The starting design is a nanobody that sits against the helices of its target, a primosomal replication protein PriB/PriC domain protein.

Target: MTTAATMVAEYTKAELAVLAGKTITFQGRSMSMENLQEIRAGRREWEARAAQQARMASCRPSIGGMSFSVASFGDR

Starting nanobody: QLQLVESGGGLVQAGGSLRLSCTASGSVYAMGWFRQGPGKEREFVAYIFWSTGTTYYADSVKGRFTISRDNAKNTLYLQMNSLKSEDTAVYYCAADPLSPGGEYVWGKGTRVTVSS

Residues are numbered sequentially along each chain, not by an antibody scheme. The binder's F34, F44, Y47, Y56 and W106 cover a greasy patch formed by the target's L16, L19 and A20. Nearby, binder D96 makes salt bridges to target R40, R43 and R44, while binder Y104 spans the two regions. All structures and effects here come from computational prediction, not measurement. Each mutant is built on and compared with the template, the best design so far.

The first mutant changes S to D at position 99, where serine grazes target R44. Predicted affinity holds steady, and the template stays. The aspartate only brushes target R40 and R44, apparently too loosely to profit from their charge.

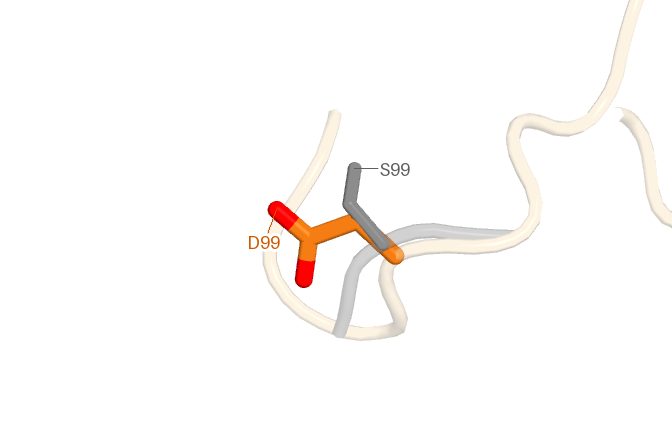
S to D at position 99, with the old side chain gray and the new one orange; target residues, blue in close-ups, are too distant to appear here. The close-ups each come from a single predicted structure, whose polar contacts are dashed; some don't hold up in repeat predictions, and the text doesn't count them.

Next come F to P at position 49 and G to P at position 102. The phenylalanine rests on target T12 and R43, and the glycine's backbone hydrogen-bonds to target R40. The pair ties with the template in silico and is not kept. P49 loses steady contact, but binder Y47 reaches T12, and P102 keeps the bond while meeting target Q37. Losses and gains may cancel.

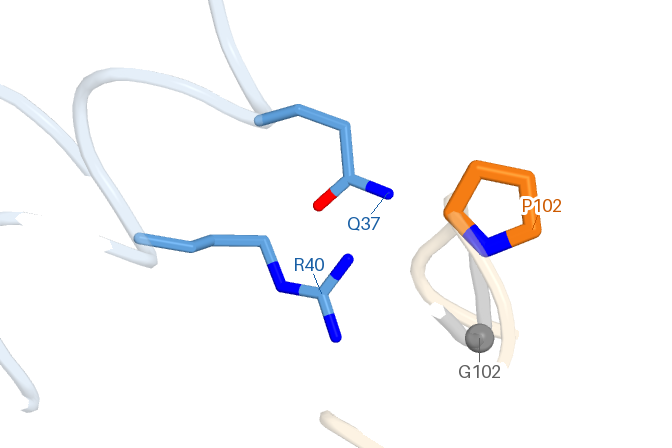
G to P at position 102, with target Q37 and R40.

S to W at position 99, near target R44, is paired with Y to K at position 104, whose tyrosine hydrogen-bonds to target E15 and lies against E15, L19, L36 and R40. Predicted affinity falls sharply. No reliable binding pose emerges. Losing the well-seated ring is a plausible cause, though the tryptophan may share the blame.

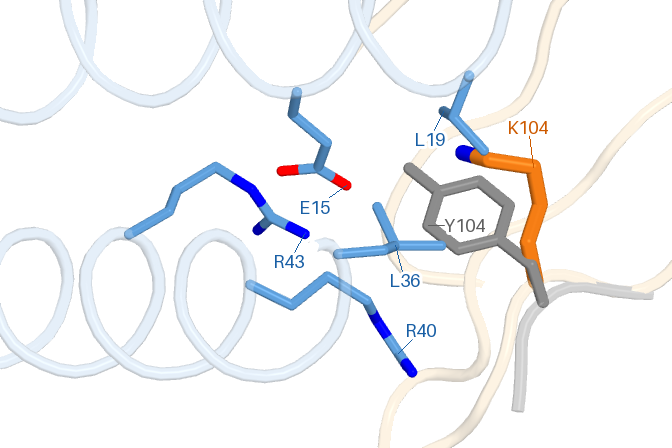
Y to K at position 104, with target E15, L19, L36, R40 and R43.

A lone mutation, F to L at position 49, replaces the ring resting on target T12 and R43. It is predicted to boost binding and enters the template. Leucine contacts target E47, while binder Y47 gains contact with T12 and a hydrogen bond to target E15. The smaller side chain may let its neighbor settle closer.

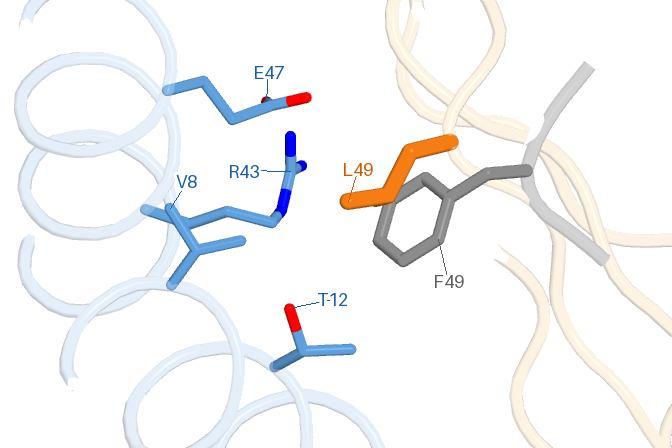
F to L at position 49, with target V8, T12, R43 and E47.

Y to V at position 56 removes a ring that now leans on target A9 and T12. This mutant underperforms in silico. Valine touches target L16 instead, and is probably too short to cover the same stretch of helix.

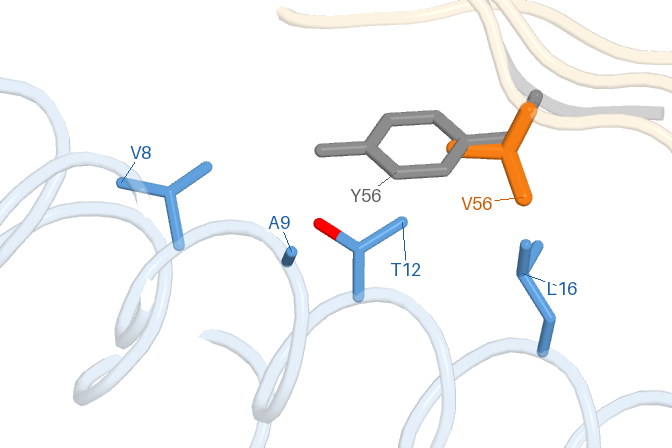
Y to V at position 56, with target V8, A9, T12 and L16.

Three mutations arrive together: Y to F at position 29, P to G at position 97 and E to D at position 103. Y29 now lies against target R44, P97 bonds to R44 through its backbone, and E103 skims target Q37 and R40. The set is computed to be neutral and is left behind. Those contacts all survive, which may explain the tie, although binder Y47 loses its bond to target E15.

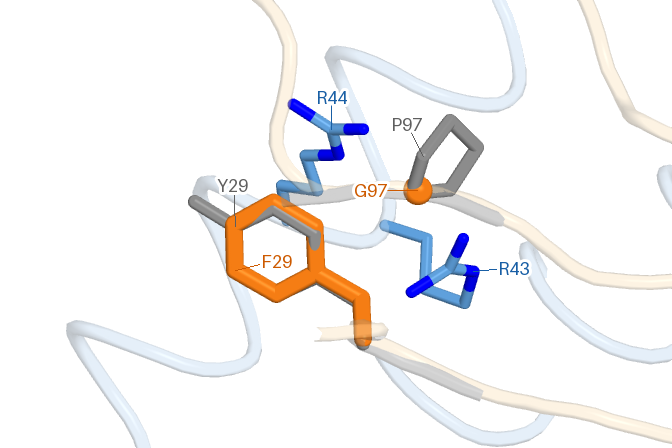
Y to F at position 29 and P to G at position 97, with target R43 and R44.

Y to L at position 47 accompanies G to Q at position 102. The tyrosine contacts target T12 and L16 and bonds to E15; the glycine's backbone bonds to target R40. Predicted affinity hardly moves, so the template stands. Leucine retains only L16, glutamine preserves the backbone bond, and binder Y104 loses target L36. A nonpolar contact at position 47 may suffice here.

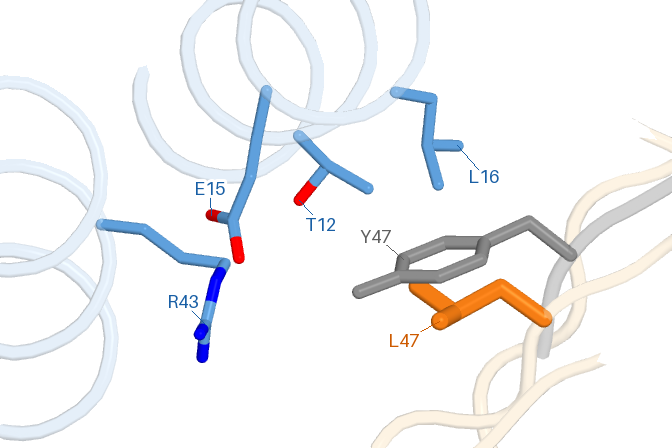
Y to L at position 47, with target T12, E15, L16 and R43.

Y to V at position 47 replaces the same tyrosine, while D to H at position 96 removes the acid bridging target R40, R43 and R44. The mutant is inferior by the score and cannot be placed with confidence. Lost charge pairing is a likely reason, but valine's effect cannot be separated from it.

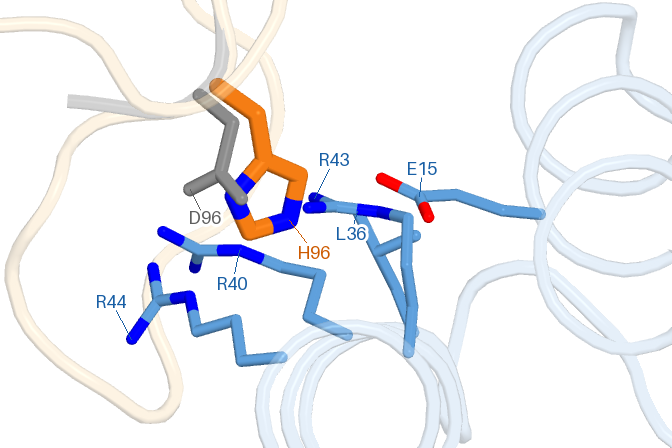
D to H at position 96, with target E15, L36, R40, R43 and R44.

Another mutant combines L to A at position 98, G to T at position 102 and E to D at position 103. L98 has no lasting target contact, G102 bonds to target R40, and E103 skims Q37 and R40. Predicted affinity rises, and all three are carried forward. A98 stays clear, T102 keeps the backbone bond, and D103 hydrogen-bonds to target Q37, while binder W106 loses target L19. The new bond may help, but no mutation is isolated.

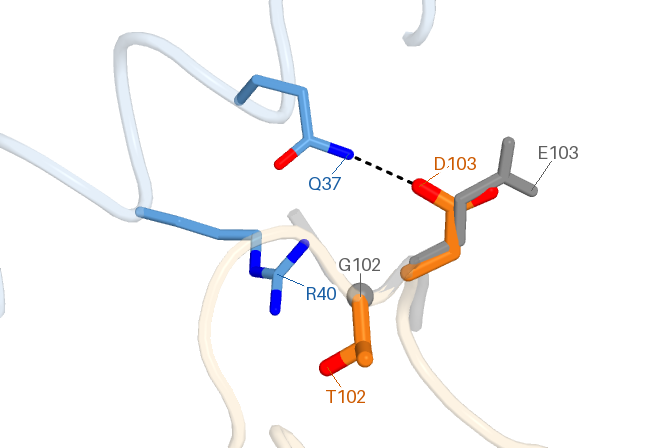
G to T at position 102 and E to D at position 103, with target Q37 and R40.

Y to F at position 104 deletes the hydroxyl that bonds to target E15. The result is level by the score, and tyrosine stays. Phenylalanine loses E15 but still nestles against target L19, L36 and R40, and binder W106 regains L19. The ring seems to matter more than its hydroxyl.

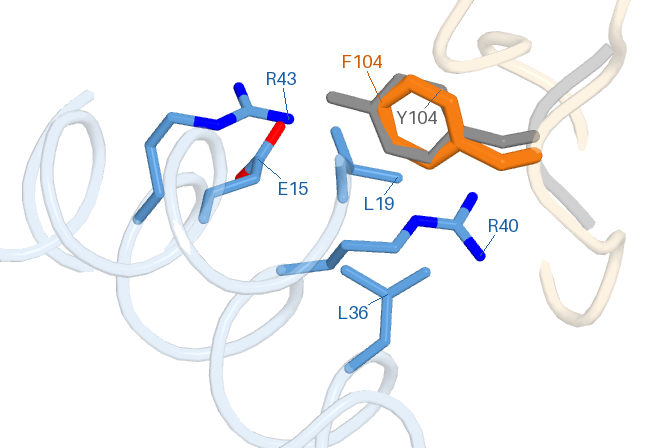
Y to F at position 104, with target E15, L19, L36, R40 and R43.

D to Y at position 96 and Y to W at position 104 alter both the partner of the target's arginines and the ring lying on target L19 and L36. The combination is computed to be strongly unfavorable, with no dependable pose. Lost charge and added bulk could both contribute.

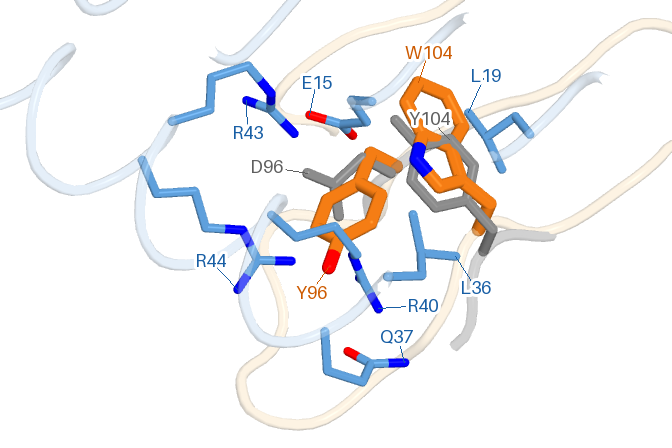
D to Y at position 96 and Y to W at position 104, with target residues including E15, L19, R40, R43 and R44.

The same salt bridges and ring contacts are at stake in D to W at position 96 and Y to L at position 104. These come with Y to S at position 56, where tyrosine covers target A9, T12 and L16. Predicted affinity falls steeply. The binder's placement is uncertain, perhaps because three interface side chains are replaced at once.

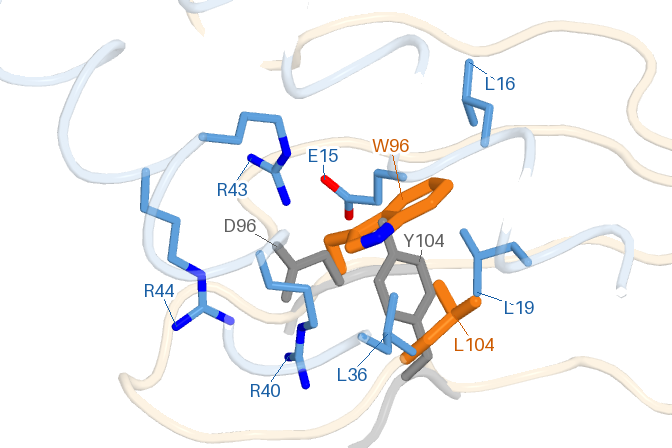
D to W at position 96 and Y to L at position 104, with target residues including L19, L36, R40, R43 and R44.

Y to F at position 29 and Y to R at position 47 replace one tyrosine against target R44 and another touching target T12, E15 and L16. The pair is predicted to diminish binding greatly, and yields no trustworthy pose. Since F29 was tolerated in an earlier mutant, suspicion falls on the arginine, which would bring positive charge near the target's greasy L16 and positive R43.

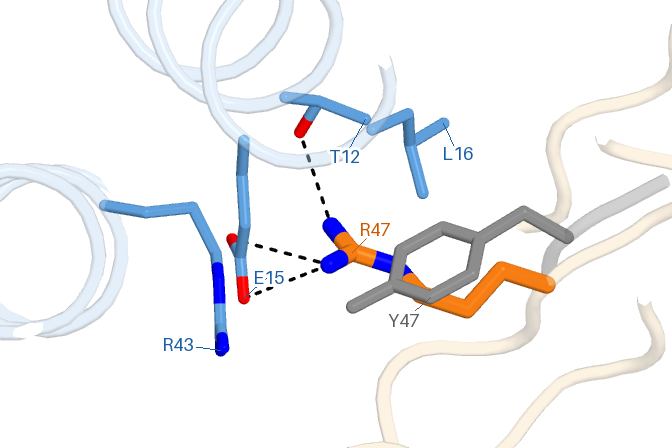
Y to R at position 47, with target T12, E15, L16 and R43.

Y to D at position 29, again beside target R44, comes with T to A at position 102, whose backbone bonds to target R40. This mutant outperforms the template in silico and replaces it. D29 forms a salt bridge with R44, and A102 retains the backbone bond. Target E15 loses binder Y104 but meets Y47 more closely, and binder W106 returns to target L19. The added charge pair is an attractive explanation, though alanine may contribute.

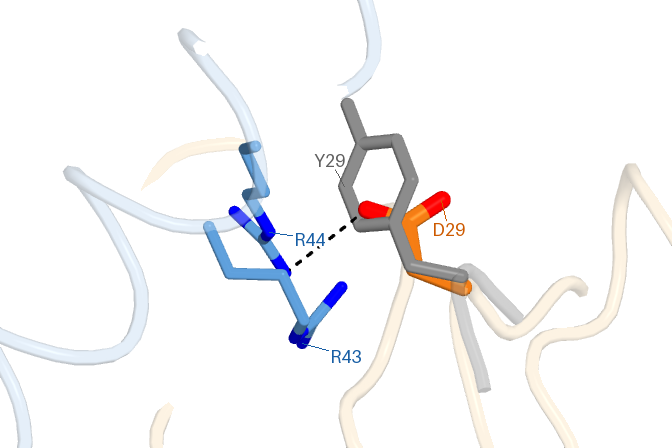
Y to D at position 29, with target R43 and R44.

S to D at position 99 is tried on this template, where serine has no stable target contact. Predicted affinity falls. The aspartate again only brushes target R40 and R44, while binder Y104 regains target E15 and Y47 fits less closely against it. These contacts do not clearly explain the drop, but a once-neutral mutation can evidently behave differently in a new background.

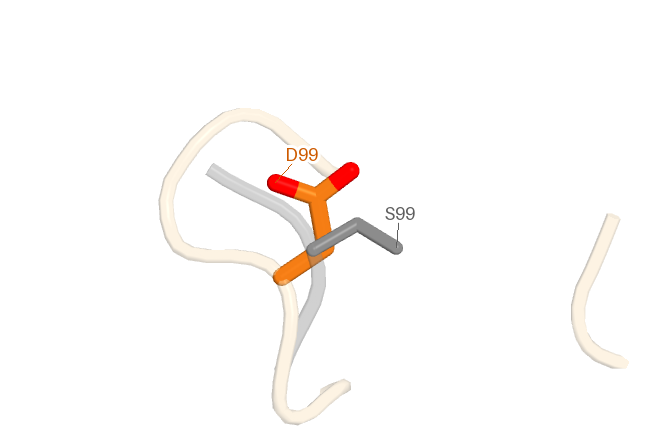
S to D at position 99, with no target residue near enough to draw.

T to S at position 52 changes a residue without steady target contact, and D to P at position 103 changes one that now only grazes target Q37 and R40. The mutant is superior by the score and becomes the template. S52 stays clear, and P103 lightly touches R40. Binder L49 gains contact with target R43 and E47, and Y104 recovers its bond to target E15, as Y47 loses its snug fit there. Proline may stiffen the loop helpfully, but neither mutation is tested alone.

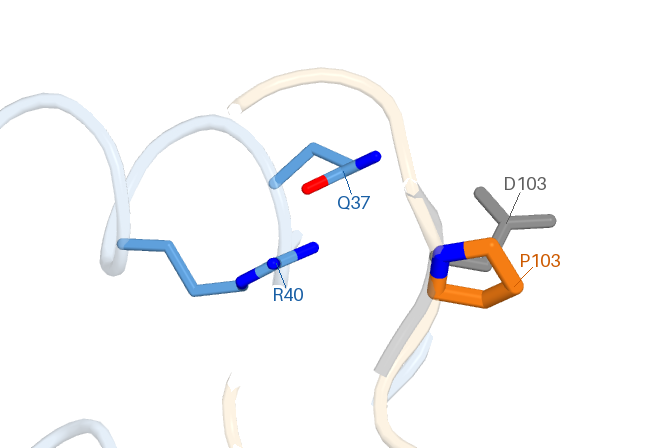
D to P at position 103, with target Q37 and R40.

This last template is the best overall and far outperforms the start in silico. It carries D29, L49, S52, A98, A102 and P103, and its interface is predicted with confidence.

Final nanobody: QLQLVESGGGLVQAGGSLRLSCTASGSVDAMGWFRQGPGKEREFVAYILWSSGTTYYADSVKGRFTISRDNAKNTLYLQMNSLKSEDTAVYYCAADPASPGAPYVWGKGTRVTVSS

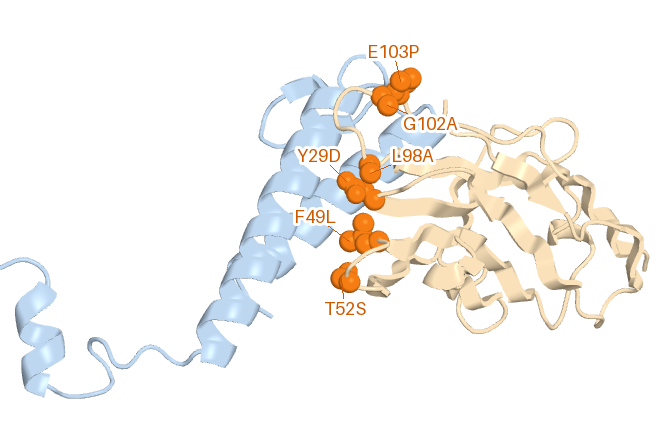
The final complex, with the target pale blue, the binder pale orange and side chains that differ from the start as orange spheres.

The predictions favor a binder that meets the target's arginines with well-placed acids: D96 against R40, R43 and R44, despite the like charge of nearby target E15, and D29 against R44. They also favor nonpolar cover for the target's T12, L16, L19 and A20, with tyrosine or phenylalanine at binder position 104, tyrosine at 56, and tyrosine or possibly leucine at 47. Binder F34, F44 and W106 complete that cover, and R42 bonds to the backbone of target L19, though none of these was varied. Leucine is preferred to phenylalanine at binder position 49, while 97 and 102 bond through the backbone and appear more permissive. The computed results argue against valine at 56, arginine at 47, an extra acid at 99, and combinations that remove the charge at 96 or the ring at 104.